# Design review: a minibinder against the mini-circle protein

The target was the mini-circle protein from Actinomycetes, possibly represented by a single domain. Its binding site combined a helical surface bearing aromatic and aliphatic side chains with neighboring loops.

Target sequence: MTATVEPVTAERAALEHFLDAQRAAVVDIVEGLDEAGLARTTVPSGWTPDSLLRHLSGAEYYWFGVVMGVASNEKDDAFTAADQYRAQVAASVRAIRDMPLDTPTSGPVVDGLVDEVTTLRGVILHMIEETARHAGHLDIARELIDGQTGRGPR

Starting binder, 69 residues: PSLSERLRARVLNGEEATDEEFEELVEAVRRRLPHASEKRLRHVARVALYIHKVYPNLTIEEILDMILF

Predicted starting complex, target first:
Amino acid sequence: MTATVEPVTAERAALEHFLDAQRAAVVDIVEGLDEAGLARTTVPSGWTPDSLLRHLSGAEYYWFGVVMGVASNEKDDAFTAADQYRAQVAASVRAIRDMPLDTPTSGPVVDGLVDEVTTLRGVILHMIEETARHAGHLDIARELIDGQTGRGPR
Amino acid sequence: PSLSERLRARVLNGEEATDEEFEELVEAVRRRLPHASEKRLRHVARVALYIHKVYPNLTIEEILDMILF
């Protein structure tokens, strides 16, 4: 395998590394749950591991597909939540591979973020934050369902 | 016709959502976020309308799935 002609910047590599680490975490923490576990509510608001991971799939499409205007929507009713998430992540990665970090947003940004998320760099930072927060939610839910602790305190 | 179909027709005709259609959208958001403040429900509805105006072939349900948990 030959290397690319131009190396990825240290900043780009770090941002992608942290986002990919959070993407891996949310898939890993639901690994091994059966259909009943994926559908299990653990909080009064009613979200489940399945619905939270499907939300993260939608967030991937929203930020990279709608806000940056480039990723395709990979929604497919035949997918499990994990397969839906993996497909959408792949679309995000493909779509931004050559996009500079300072590329401006082009689609509508949610309230409270419109002044803070103005470029691809900001979108990646926000997705690190959102994915990590929901990974923590999934860690707690997984422990409540069957005792597995994921990346949370042991 | 569904709220999604009515709103798509509005976009295609260059019309804005009516106040009644906006309130229907707020109720769709409330069904997904039953404990959210009125301020949050209305903000989410406004973001959903903005997205739908740009992408009128997306249903409101698809948009809410993207932006809500």
């Amino acid at each position: 395998m030959t290397a690319t002609v131009e190396p990825v910047t240290a900043e780009r590599a770090a941002l992608e590394h942290f986002l990919d680490a959070q993407r891996a975490a949310v898939v890993d923490i639901v690994e091994g749950l059966d259909e009943a576990g994926l559908a299990r509510t653990t909080v009064p608001s009613g979200w489940t591991p399945d619905s939270l991971l499907r939300h993260l799939s939608g967030a991937e499409y929203y930020w990279f597909g709608v806000v940056m205007g480039v990723a395709s929507n990979e929604k497919d009713d035949a997918f499990t939540a994990a397969d839906q998430y993996r497909a959408q992540v792949a679309a995000s990665v493909r779509a931004i591979r050559d996009m500079p970090l300072d590329t401006p947003t082009s689609g509508p940004v949610v309230d409270g973020l419109v002044d803070e998320v103005t470029t691809l760099r900001g979108v990646i930072l926000h997705m690190i934050e959102e994915t990590a927060r929901h990974a923590g939610h999934l860690d707690i839910a997984r422990e409540l369902i069957d005792g597995q602790t994921g990346r949370g305190p042991r | 016709p569904s709220l999604s179909e009515r709103l798509r027709a509005r976009v295609l005709n260059g019309e804005e959502a009516t106040d009644e259609e906006f309130e229907e959208l707020v109720e769709a958001v409330r069904r997904r976020l039953p404990h959210a403040s009125e301020k949050r429900l209305r903000h989410v509805a406004r973001v959903a309308l903005y997205i739908h105006k740009v992408y009128p072939n997306l249903t409101i349900e698809e948009i809410l799935d993207m932006i809500l948990f």

The helical surface included target H55, G58, Y61, Y62 and V66, while the loops supplied N73, K75 and the stretch from G107 to D111. All structures and binding effects described here were computed, not measured. Each variant carried one replacement and was compared with the parent, meaning the best design up to that point.

## Binder helices 3 and 4

The first variant made the replacement I51A in helix 3, where isoleucine had rested against target Y62 and V66. I51A likely disfavored complex formation, and the parent was retained. No reliable pose emerged, so it could only be inferred that alanine was too small to cover this hydrophobic patch.

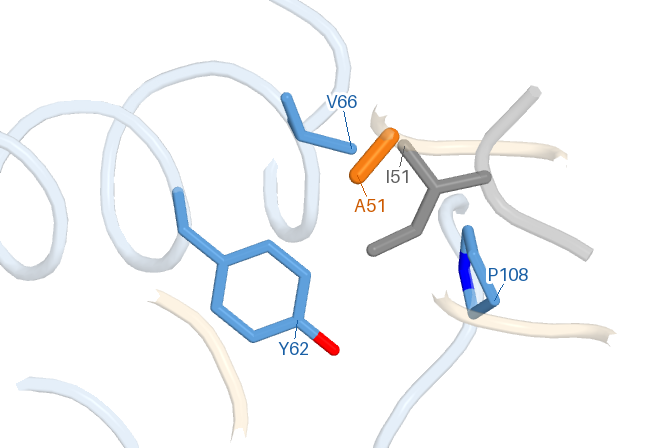
Binder I51A near target Y62, V66 and P108, with the old side chain in gray, the new one in orange and target residues in blue. Only one of the repeated predictions is pictured each time, with dashes for its possible hydrogen bonds; some don't hold up in repeat predictions, and the text doesn't count them.

H43E replaced a helix 3 histidine that lay against target V110 and D111 and hydrogen-bonded to the D111 backbone. With H43E introduced, predicted affinity held steady, and histidine stayed. The glutamate still touched D111 but lost the hydrogen bond and brought two negative charges together, suggesting that this spot was fairly tolerant.

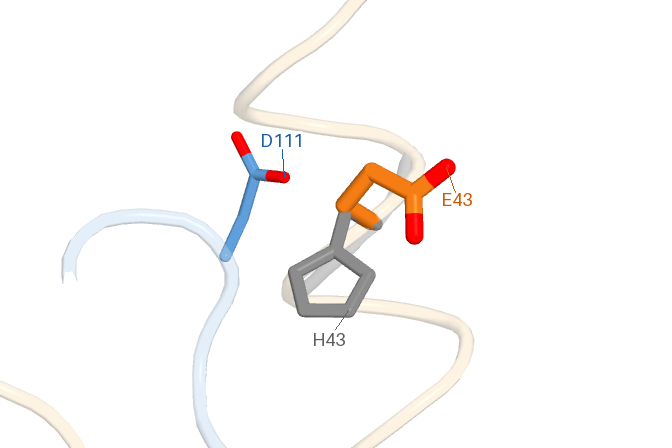
Binder H43E beside target D111, with the old binder laid onto the new pose.

In helix 4, M66I replaced a methionine that spanned target G58, Y61 and Y62. It did not appreciably move predicted binding and was not kept. Isoleucine contacted G58 and Y62 in a shifted pose, which may have compensated for losing Y61.

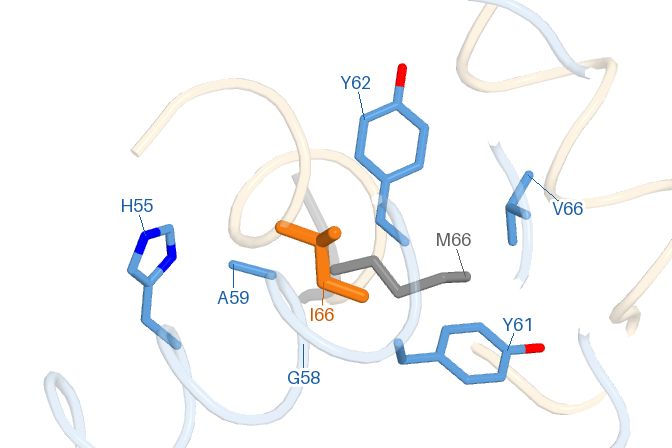
Binder M66I among target H55, G58, Y61 and Y62.

## The binder's C terminus and the loop after helix 3

F69P changed the binder's last residue, whose ring had packed against target W47, L52 and H55. The replacement likely favored complex formation, and this variant became the parent. Proline only grazed target H55, E130 and H134, so the contacts did not explain the gain.

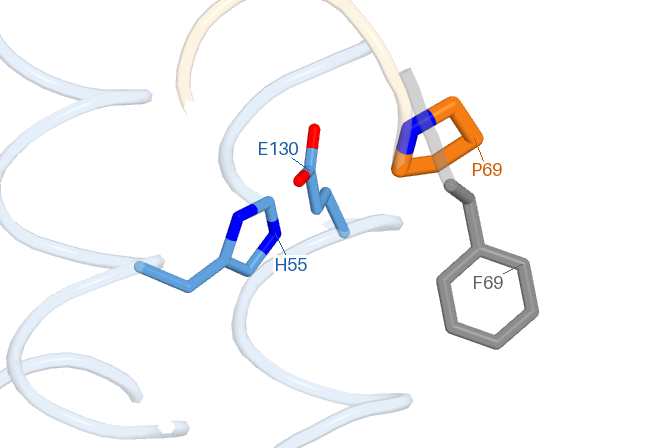
Binder F69P near target H55 and E130, with the old binder superimposed on the new pose.

Y55N replaced a loop tyrosine that made only glancing contact with target Y61, G65 and V66. With Y55N introduced, predicted affinity rose sharply, and the replacement was carried forward alongside F69P. Asparagine hydrogen-bonded to target Y61 and N73 and packed against Y61. Elsewhere, binder Y50 gained contact with target V66, and binder L58 with target K75. The shorter polar side chain probably let the loop settle closer and form bonds that the bulky ring could not.

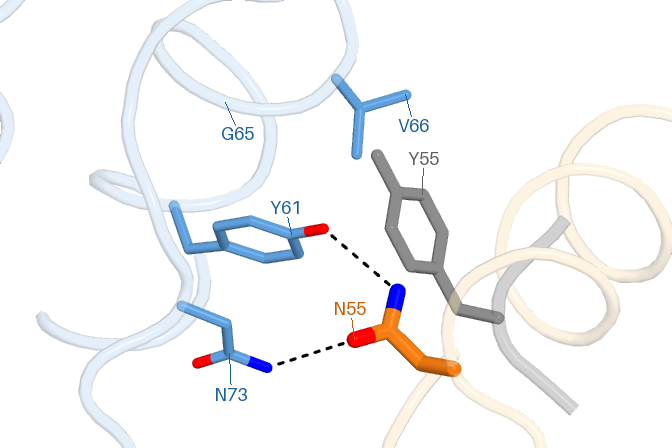
Binder Y55N with target Y61, G65, V66 and N73.

## The helical faces around target Y62

I51V shortened the helix 3 isoleucine that sat against target Y62 and V66. It was worth a look, because it improved predicted binding, and it joined F69P and Y55N in the parent. Valine kept both contacts. Given the earlier alanine result, this position seemed to need a branched hydrophobic group, with valine perhaps fitting more easily than isoleucine.

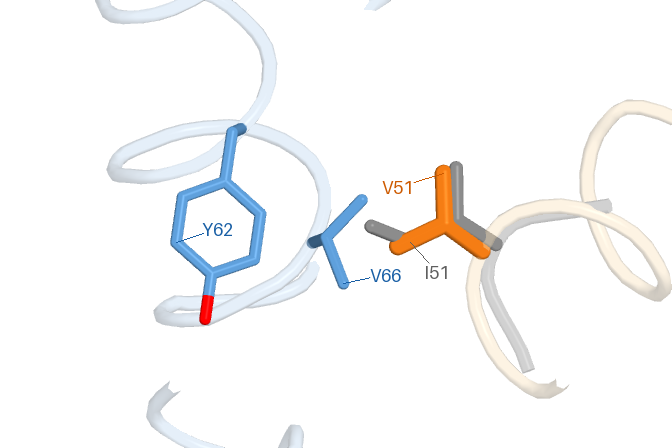
Binder I51V against target Y62 and V66.

V44I enlarged a helix 3 valine that just brushed target V110. The replacement likely left complex formation unaffected and was not adopted. Isoleucine reached target D111, but a nonpolar contact with a charged loop residue presumably offered little.

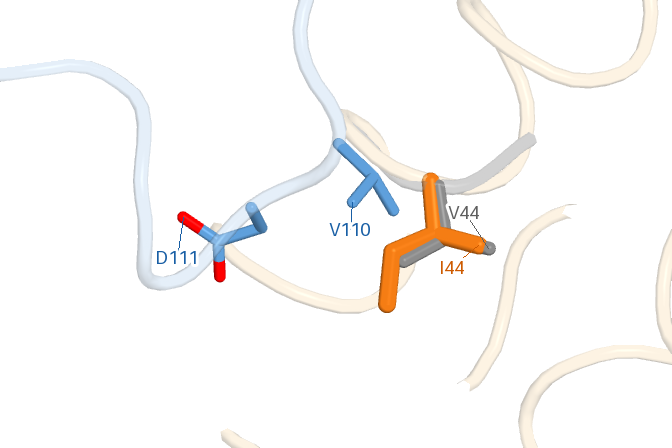
Binder V44I beside target V110 and D111.

M66Q put a polar amide where the helix 4 methionine had covered target G58, Y61 and Y62. With M66Q introduced, predicted affinity fell, and methionine stayed. Glutamine kept G58 and Y61 but lost Y62. Binder N55 also lost its packing against target Y61 and its hydrogen bond to N73, and binder L58 parted from target K75. The amide probably suited this aromatic surface poorly and unsettled the nearby binder loop.

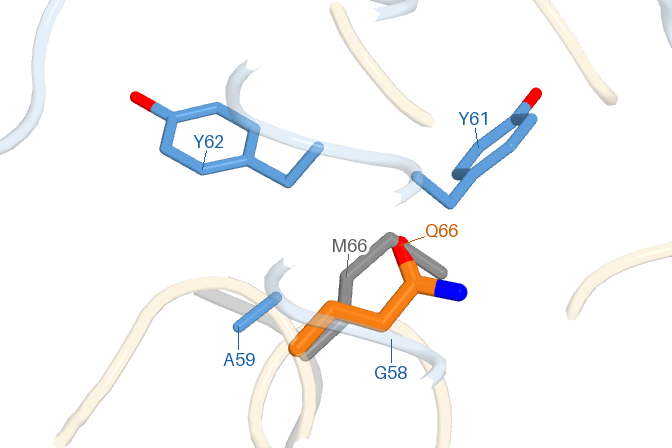
Binder M66Q with target G58, A59, Y61 and Y62.

I67W placed a large indole in helix 4, where isoleucine had leaned on target Y62. It severely impaired predicted binding and was set aside. Tryptophan touched both Y62 and target V110, while binder E62 gained packing against target K75 and came close to the like charge of target D77. The added bulk may have strained the fit, with that repulsion adding to the cost.

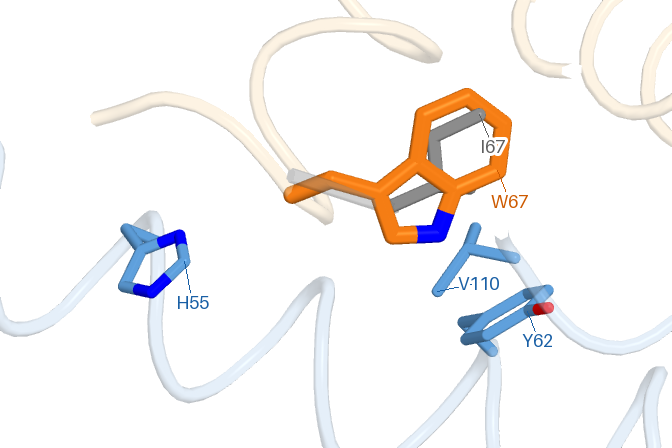
Binder I67W among target H55, Y62 and V110.

V47I added a carbon to the helix 3 valine nestled against target Y62 and P108. The replacement likely disfavored complex formation, so valine remained. Isoleucine kept both contacts and added target V110. The space was perhaps already well filled, making the extra contact a sign of crowding.

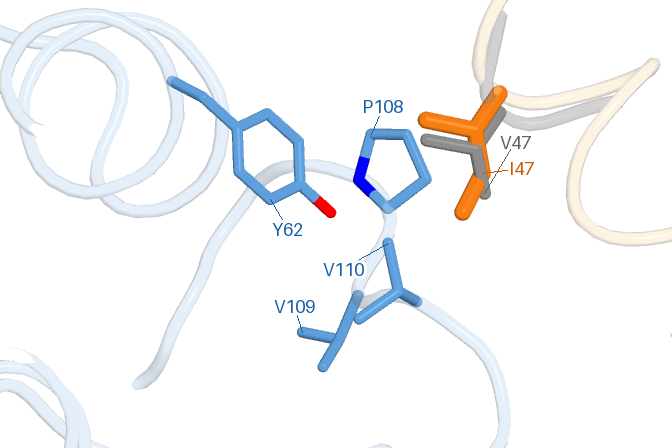
Binder V47I with target Y62, P108, V109 and V110.

Y50R exchanged a helix 3 tyrosine lying across target V66 and P108 for a flexible, charged residue. With Y50R introduced, predicted affinity fell steeply, and the parent stood. Arginine retained only P108. The hydrogen bond from binder N55 to target N73 disappeared, as did the contact between binder L58 and target K75. The ring probably both covered nonpolar surface and helped seat the binder's loop.

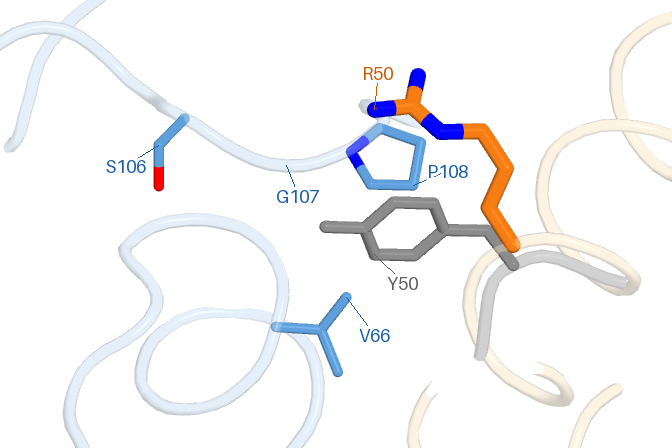
Binder Y50R near target V66, S106, G107 and P108.

## Helix 4 and its flanking loops

M66W introduced a broad ring in place of the methionine contacting target G58, Y61 and Y62. It left predicted binding about where it was and was not carried forward. Tryptophan held G58 and Y61, gave up Y62 and reached target N73 and K75. These new loop contacts may have offset the loss.

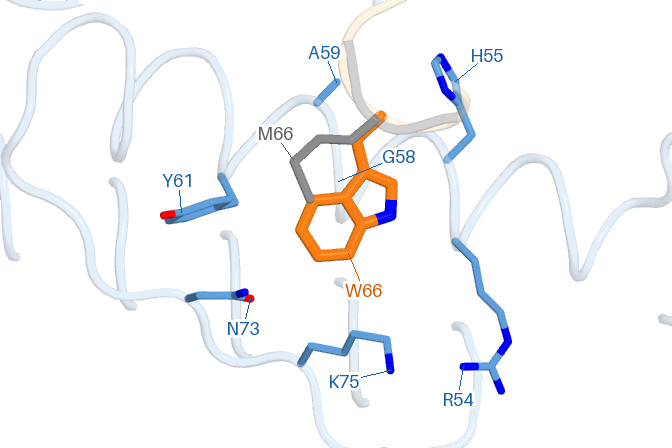
Binder M66W with target G58, Y61, N73 and K75.

M66L put a branched side chain at the same position, where methionine reached target G58, Y61 and Y62. The replacement likely disfavored complex formation strongly and was dropped. Leucine touched G58 and Y61, losing Y62 with nothing in return. That loss probably contributed, although the contacts did not explain why leucine fared worse than glutamine.

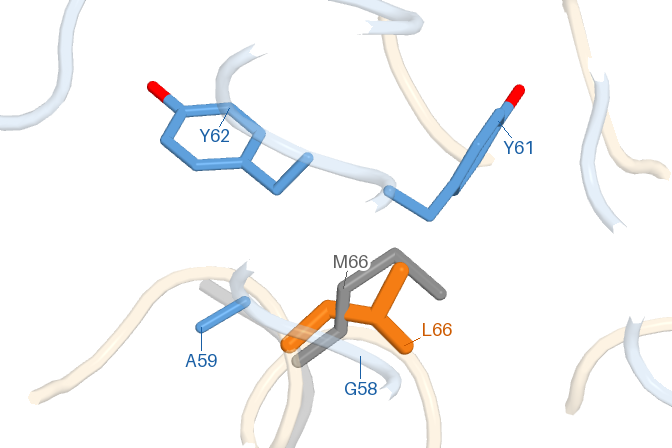
Binder M66L beside target G58, A59, Y61 and Y62.

In the tail after helix 4, L68F enlarged a leucine that only skimmed target H55 and V110. With L68F introduced, computed affinity fell, and leucine was retained. Phenylalanine scarcely met H55. Binder P69 gained packing against target H55 and H134, but binder M66 and I67 both lost target Y62. The tail's new contacts appeared to come at the expense of more valuable ones on helix 4.

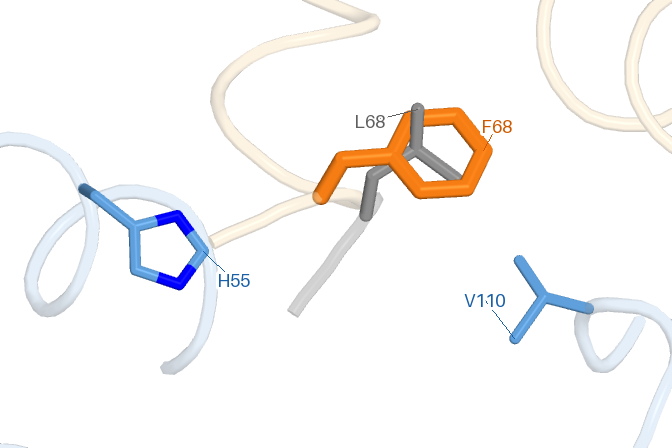
Binder L68F near target H55 and V110.

M66T substituted a short, polar side chain for the methionine stretched over target G58, Y61 and Y62. It impaired modelled binding, leaving the parent unchanged. Threonine touched only G58, apparently lacking the reach to engage either tyrosine.

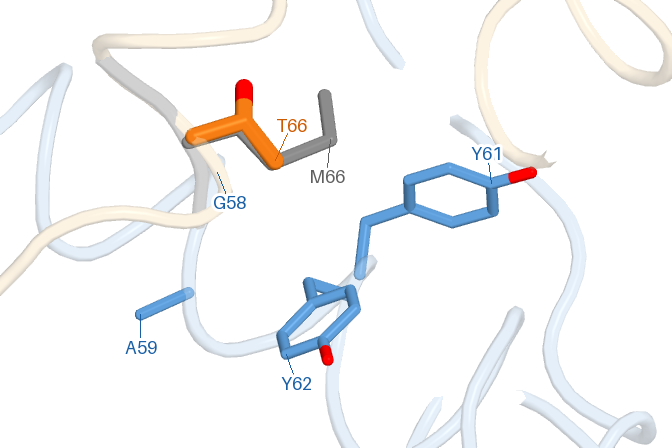
Binder M66T with target G58, A59, Y61 and Y62.

N55D gave a negative charge to the binder loop residue that packed against target Y61 and hydrogen-bonded to Y61 and N73. The replacement likely left complex formation unaffected, and asparagine stayed. Aspartate kept only the bond to N73, and binder L58 lost contact with target K75. A compact polar residue able to bond to N73 may therefore have mattered more than the full set of contacts.

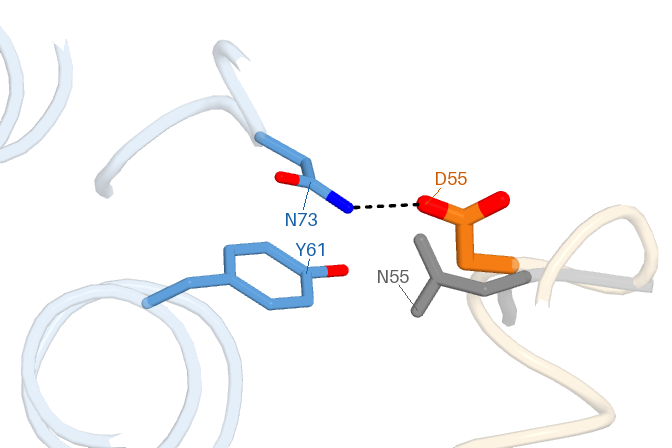
Binder N55D beside target Y61 and N73.

## The whole interface

The best design overall combined I51V, Y55N and F69P. It ranked far above the start in predicted binding, and its interface was modelled with confidence.

Final binder: PSLSERLRARVLNGEEATDEEFEELVEAVRRRLPHASEKRLRHVARVALYVHKVNPNLTIEEILDMILP

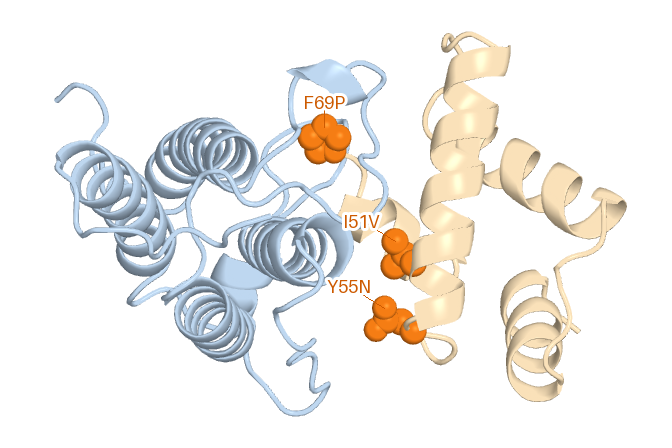
The final complex, with the target in pale blue, the binder in pale orange and side chains that differ from the start as orange spheres.

The predictions favored a closely fitted hydrophobic face around target Y62, carried by binder V47, V51, M66 and I67, with the aromatic binder Y50 covering target V66 and P108. Valine did best of the residues tried at binder positions 47 and 51. At binder position 66, only methionine reached both target tyrosines, although tryptophan did about as well, as did isoleucine in the starting design.

Around that face, the predictions favored a short hydrogen-bonding residue at binder position 55, asparagine or aspartate, within reach of target N73, and proline over phenylalanine at the C terminus. The final model also showed a salt bridge from binder E62 to target K75 and a hydrogen bond from the binder D65 backbone to target H55, neither tested directly. Binder H43 bonded to the backbone of target V109, but positions 43 and 44 each tolerated the one replacement tried.

The changes to avoid, by these predictions, were extra bulk at binder positions 47, 67 and 68, alanine at 51, arginine at 50, and leucine, glutamine or threonine at 66. Added contacts alone were a poor guide: the favored binder kept its fit against target Y62 while holding a small polar loop residue beside target N73.